# Side-chain replacements in a minibinder against CysO-cysteine peptidase

The target is CysO-cysteine peptidase.

Target sequence: MSDAEGPAAGATRPLEIPRAHCEAMIAHCRAESPLECCGLLGGRSPRVSAFFALPNVAAQGETRYEADPIAVIEAARTLREEGKEILAIYHSHPRWQAIPSRTDLELNYWGEMPRIIVSLLSEPPEIRAWRLDPESFEELPWTLIESDG

Starting binder sequence: MSEEEFEKKSFKKILELVEDDEEFRKEVADDFSEYLKKQIKHADEELKIMYEIIDKVFKKVLKYLDEKKRR

All structures and effects of sequence changes described here are inferred from computational predictions, not measured.

## S10A + F24S + Y35H

When S10A + F24S + Y35H is applied to the starting binder, the initial template, predicted binding weakens sharply. In the template, F24 lies against target I73, A76, R77 and R80, Y35 hydrogen-bonds to target E66, and S10 grazes target I70. The variant cannot be placed reliably. Losing the broad phenyl surface is a plausible cause, though it is not tested alone.

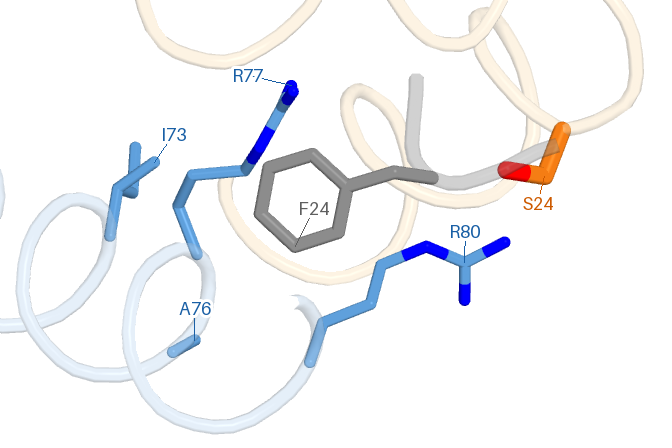
F24S overlaid on the template's pose near target I73, A76, R77 and R80, with the old side chain gray, the new one orange and target residues blue. Here and below, any dashes link polar atoms that lie close in one sampled model; a bond that most other predictions lack is treated as absent in the text.

## E23D + H42M + D44V

What E23D + H42M + D44V produces is much weaker predicted binding. Template E23 and D44 form salt bridges with target R80 and R64, respectively, while H42 skims target L107 and Y109. The variant has no dependable modelled position, but shortening one acid and removing the other may disrupt both charge pairs.

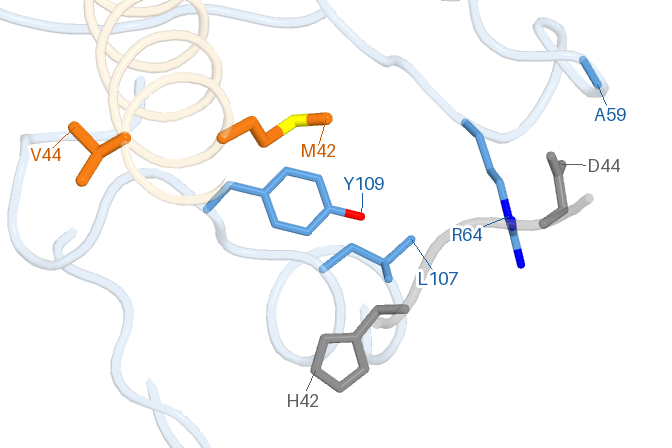
H42M and D44V overlaid on the template's pose, with target A59, R64, L107 and Y109.

## F32M + Q39M + V57A

Compared with the template, F32M + Q39M + V57A is predicted to enhance affinity. On binder helix 2, M32 keeps the phenylalanine's contacts with target P69 and I73. M39 trades a hydrogen bond to target E66 for packing against it, and still meets target Y109, whose ring may suit a flexible, nonpolar neighbour. Binder position 57 stays off the interface. This variant becomes the template.

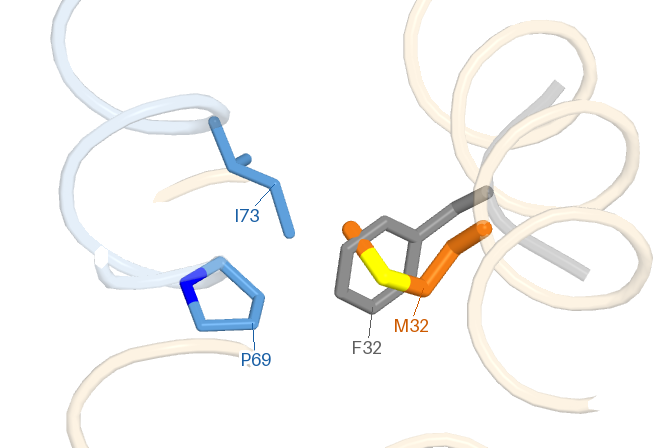
F32M beside target P69 and I73.

## E19K + H42N + E46K

The expected outcome of E19K + H42N + E46K for target engagement is essentially no change. Binder N42 reproduces the histidine's packing against target L107 and hydrogen bond to Y109, suggesting that either polar side chain serves. Neither new lysine holds a target contact, and binder D20 loses its salt bridge to target R77. The template is kept.

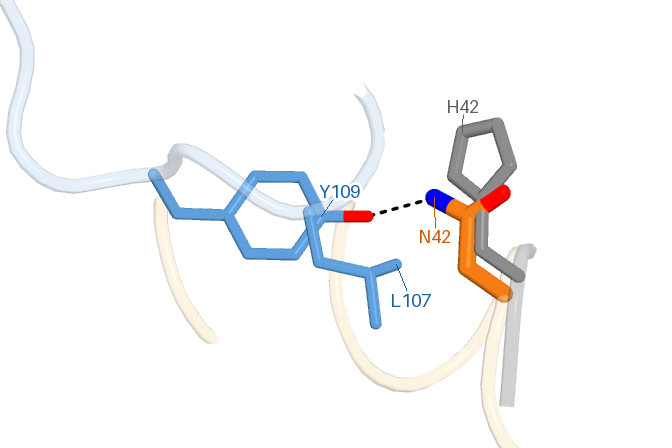
H42N beside target L107 and Y109.

## M39R + H42D + D44S + A57V

With M39R + H42D + D44S + A57V applied, modelled binding persists roughly unchanged. Binder R39 keeps the packing against target E66 and Y109 and adds a salt bridge to E66, whereas D42 largely withdraws from target L107 and Y109. The gain and loss may cancel. Binder positions 44 and 57 offer little or no contact either way, and the template stands.

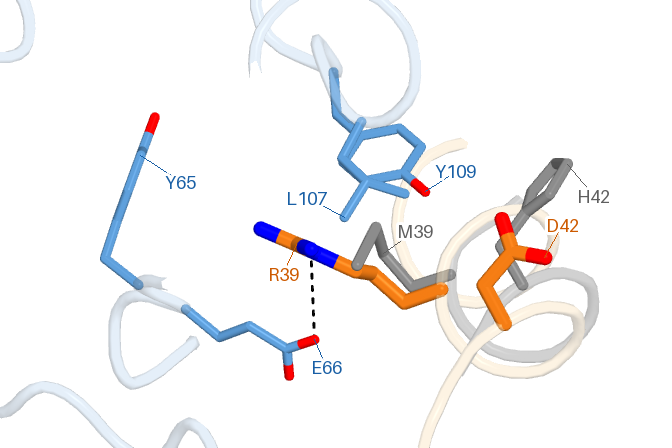
M39R and H42D with target Y65, E66, L107 and Y109.

## F24N + M32I + M39S + L47W

F24N + M32I + M39S + L47W yields far weaker computed binding, with no trustworthy pose. All four template residues rest against the target, including L47 against target V57 and A58. Smaller polar side chains at binder positions 24 and 39 probably remove packing surface, while branched isoleucine and bulky tryptophan may fit poorly. These effects cannot be separated.

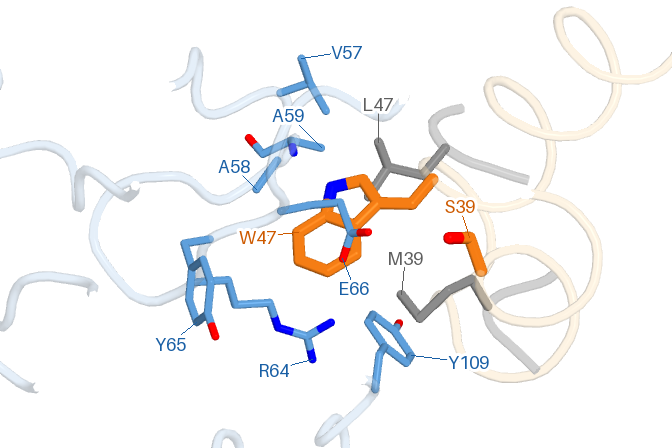
L47W and M39S near target V57, A58, E66 and Y109.

## L17A + E27D + K38E

Relative to the template, L17A + E27D + K38E is predicted to reduce affinity. Binder A17 retains a backbone hydrogen bond to target R77 but loses the leucine's packing against I73 and E74. The shorter D27 gives up a salt bridge to target R80, and E38 only brushes target Y109, where lysine lay against it. Binder K13 also loses its pairing with target E74, so the cost may be spread widely.

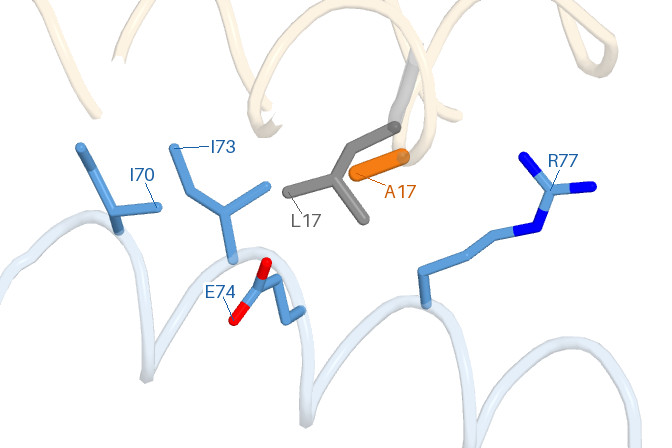
L17A with target I70, I73, E74 and R77.

## D20Y + E23Y + L47Y

The predicted outcome of D20Y + E23Y + L47Y is a large loss of binding. Tyrosines at binder positions 20 and 23 remove salt bridges to target R77 and R80, and Y47 meets target A59 instead of V57 and A58. Removing two acids that face arginines plausibly contributes, as may the shifted packing.

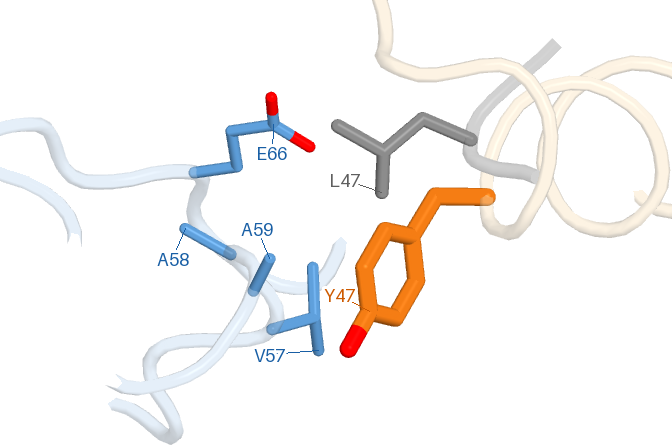
L47Y with target V57, A58, A59 and E66.

## L17E + D20L + F24L + M39Y

When L17E + D20L + F24L + M39Y is applied, binding is expected to weaken greatly. No reliable complex emerges, so only the template offers clues. L17E puts a charge beside target I73 and the acidic E74, and D20L removes a partner for target R77. F24L shrinks a broad contact, while M39Y may crowd target E66 and Y109.

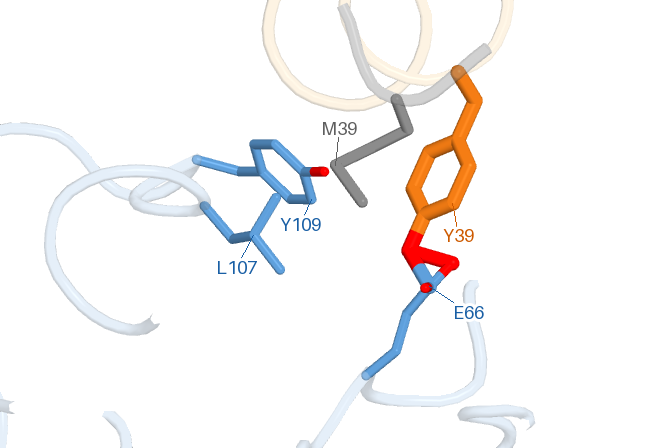
M39Y near target E66, L107 and Y109.

## M32F + M39L + A57V

What M32F + M39L + A57V produces is nearly unaltered predicted binding. Binder F32 covers target P69 and I73 as methionine does, and L39 keeps target Y109 but not E66. This variant differs from the starting binder only by leucine at position 39, which suggests that replacing Q39 accounts for much of the earlier gain. The template is retained.

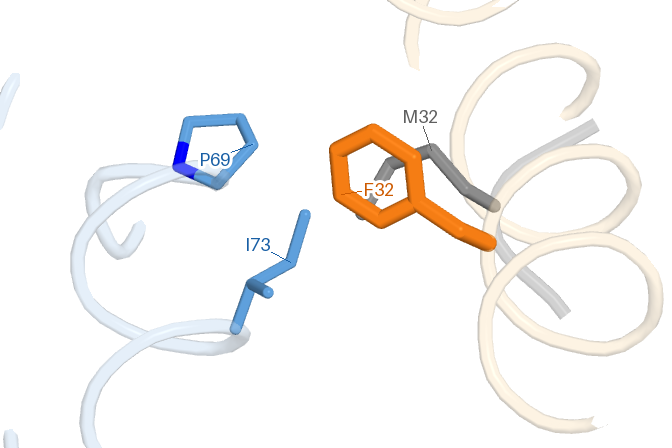
M32F beside target P69 and I73.

## S10W + Y35F + K38F + I54Y

Against the template, S10W + Y35F + K38F + I54Y is predicted to lower affinity. Binder W10 settles against target I70, F38 spans target L107, N108 and Y109, and Y54 adds a hydrogen bond to target D68. F35 keeps the tyrosine's packing partners, while binder M39 loses target Y109. The contacts mostly grow and do not readily explain the decline.

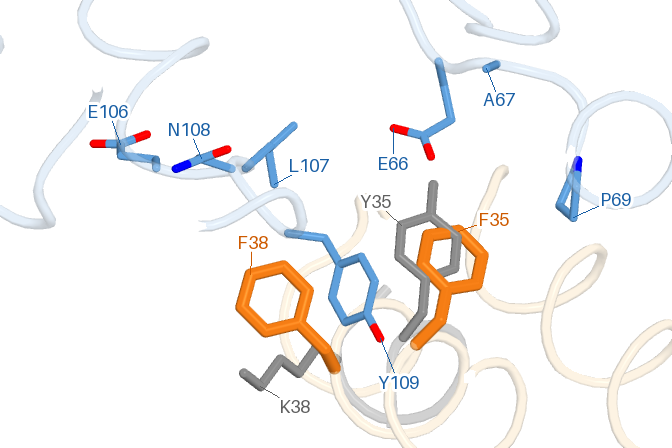
Y35F and K38F near target P69, L107, N108 and Y109.

## E27K + D31V + M50K

The modelled outcome of E27K + D31V + M50K is no appreciable change in binding. Binder K27 forfeits the salt bridge to target R80, K50 loses the methionine's contact with target V57, and position 31 remains unengaged. Both lost contacts appear dispensable, the first perhaps because binder E23 also pairs with R80. The template stays.

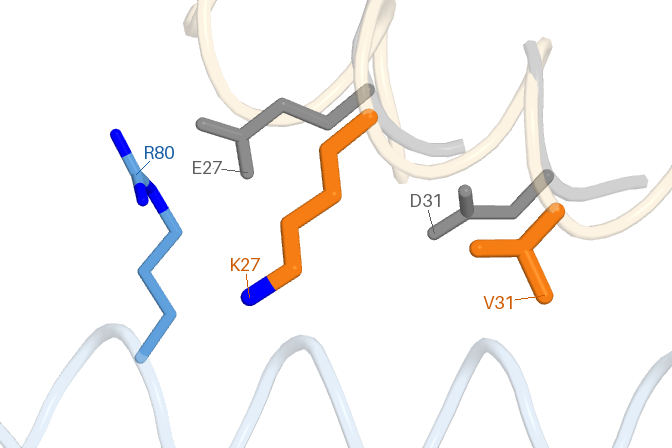
E27K and D31V with target R80.

## D44S + E46H + I54Y

Once D44S + E46H + I54Y is applied, predicted binding weakens. Binder positions 44 and 46 have little or no contact before or after. Y54 again hydrogen-bonds to target D68 and stays against P69 and I70, but binder K13 and M50 lose target I70 and V57, respectively. Both variants carrying I54Y fare worse, hinting that the larger ring disturbs nearby packing.

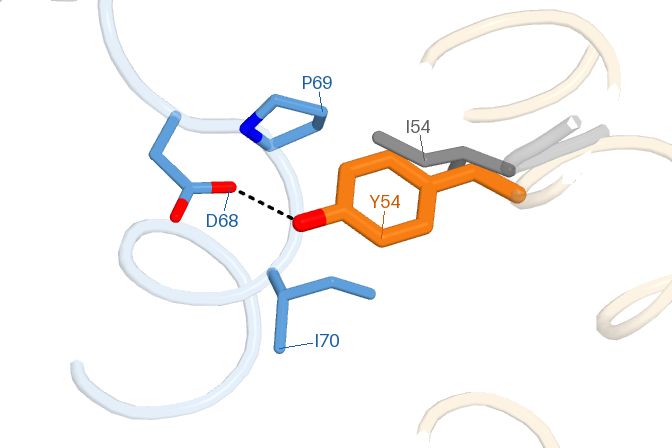
I54Y with target D68, P69 and I70.

## V18L + H42N + M50R + Y64D

V18L + H42N + M50R + Y64D gives tighter computed binding. Binder L18 edges toward target I73 and R77, N42 preserves the contacts with target L107 and Y109, R50 leaves target V57 to graze D68, and binder D64 makes no lasting contact. Elsewhere, binder M39 gains target P69 and Y51 gains target V57, while binder D20, V28 and L47 lose contacts. The benefit may reflect a resettled interface and cannot be assigned to one replacement. This variant becomes the template.

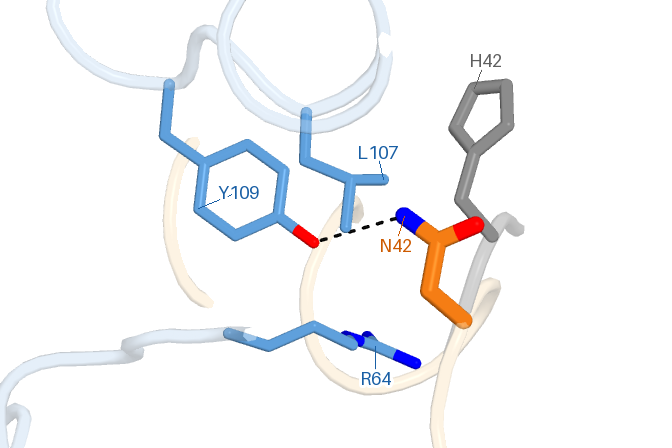
H42N with target R64, L107 and Y109.

## E16H + E27S + Y51D

Compared with the new template, E16H + E27S + Y51D is predicted to reduce affinity severely, leaving the pose uncertain. Template Y51 lies against target V57 and hydrogen-bonds to E66, so aspartate would remove packing and bring like charges together. This seems the likeliest cause, since binder E16 meets target R77 through a backbone hydrogen bond and an earlier variant tolerates losing E27.

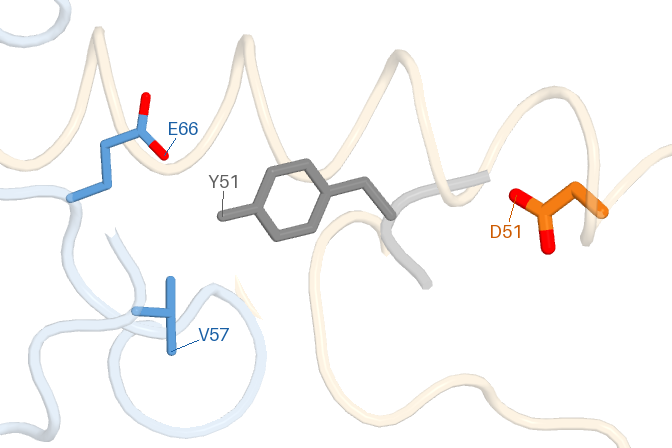
Y51D overlaid on the template's pose, with target V57 and E66.

## E19K + Y51L + K69A

The expected outcome of E19K + Y51L + K69A for target engagement is an improvement. Binder L51 gives up target V57 and the hydrogen bond to E66, and sits against P69. Binder M39 now meets target E66, N42 gains a backbone hydrogen bond to target R64, and L47 shifts from target A59 to V57. Binder positions 19 and 69 stay off the interface, making Y51L a plausible but unisolated contributor. This variant becomes the template.

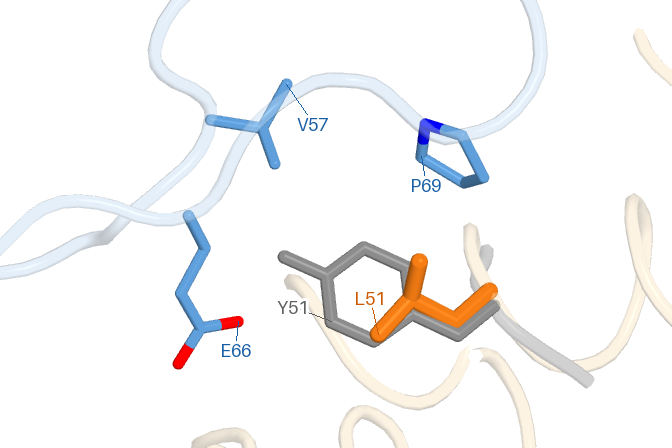
Y51L with target V57, E66 and P69.

## D31A + S33T + E52K

When D31A + S33T + E52K is applied, modelled binding weakens. None of these binder positions touches the target consistently before or after, so the contacts offer no explanation. Altered helix stability or a less negative overall charge could be involved.

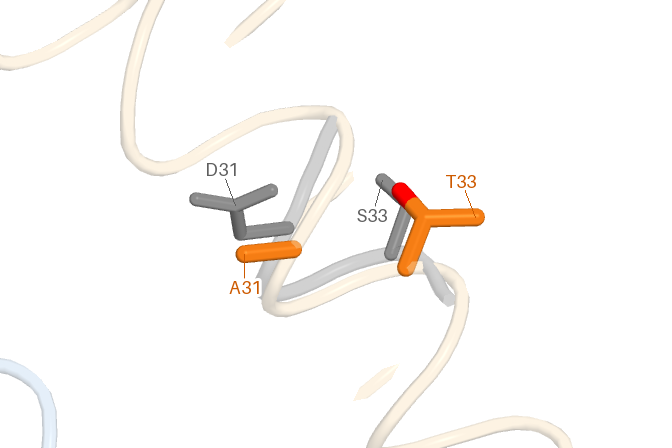
D31A and S33T, with no target residue near enough to be drawn.

## E34K + M39R + I40M + R50M

What E34K + M39R + I40M + R50M produces is far weaker predicted binding, without a credible pose. Template M39 nestles among target E66, P69 and Y109, while the other three positions have little or no contact. An earlier variant tolerates R39, so either the site has become less accommodating or the accompanying replacements are responsible.

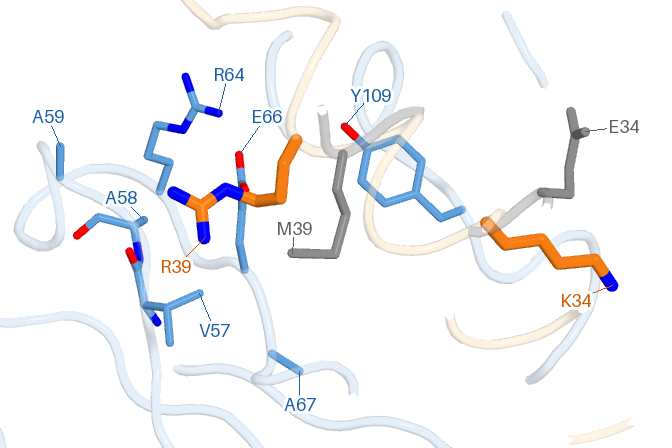
M39R and E34K overlaid on the template's pose, with target residues including R64, E66, A67 and Y109.

## L17F + N42L + L51Y

Relative to the template, L17F + N42L + L51Y is predicted to cut affinity sharply. Binder F17 keeps target I73 and E74 but loses R77, and binder F24 loses target I73, possibly through crowding between the rings. L42 retains target L107 but drops the hydrogen bonds to R64 and Y109. Y51 restores its hydrogen bond to target E66 without rescuing the variant.

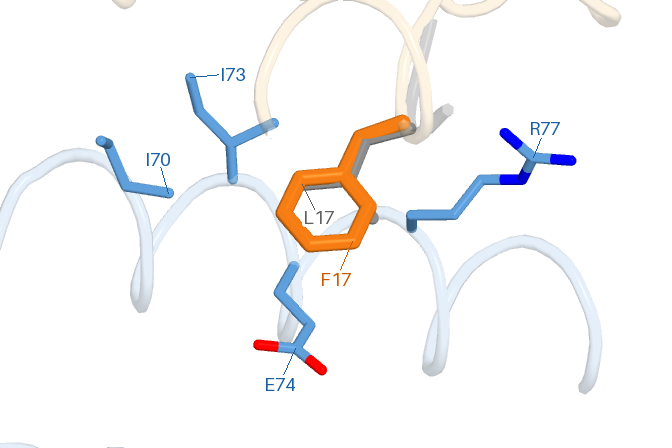
L17F with target I70, I73, E74 and R77.

## The resulting design and the target's preferences

The best design is the template established by E19K + Y51L + K69A, and it is predicted to bind far better than the starting binder. In full, it carries V18L + E19K + F32M + Q39M + H42N + M50R + Y51L + V57A + Y64D + K69A.

Final binder sequence: MSEEEFEKKSFKKILELLKDDEEFRKEVADDMSEYLKKMIKNADEELKIRLEIIDKAFKKVLKDLDEKARR

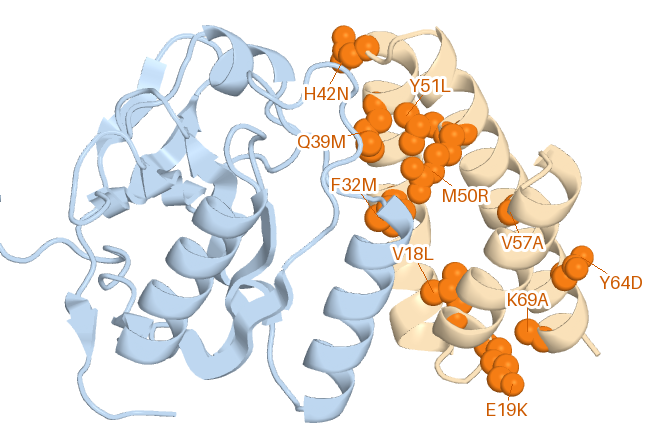
The final complex, with the target pale blue, the binder pale orange and side chains that differ from the start as orange spheres.

The predictions favor nonpolar cover for the target helix bearing P69, I70 and I73. Binder L17 and F24 appear central, since every variant that alters either fares worse, although always alongside other replacements. They are supported by binder I14, L36, L51, I54 and F58, and by methionine or phenylalanine at position 32.

Toward the target loops bearing E66 and Y109, the predictions favor binder Y35, which in the final model hydrogen-bonds to the backbone of target A67 and rests against P69, Y109 and W110. Binder position 39 suits methionine or leucine, and position 42 suits asparagine or histidine, either of which hydrogen-bonds to target Y109. Complementary charges complete the interface: binder K13 pairs with target E74, and binder D21, E23 and the apparently dispensable E27 pair with target R80.

Within the limits of these combined replacements, the predictions argue against small or polar side chains at binder positions 17 and 24, added aromatic bulk at 17, 47 or 54, an acid at 51, and replacing E23. They favor side chains sized to the existing packing over larger ones that merely add contacts or a hydrogen bond.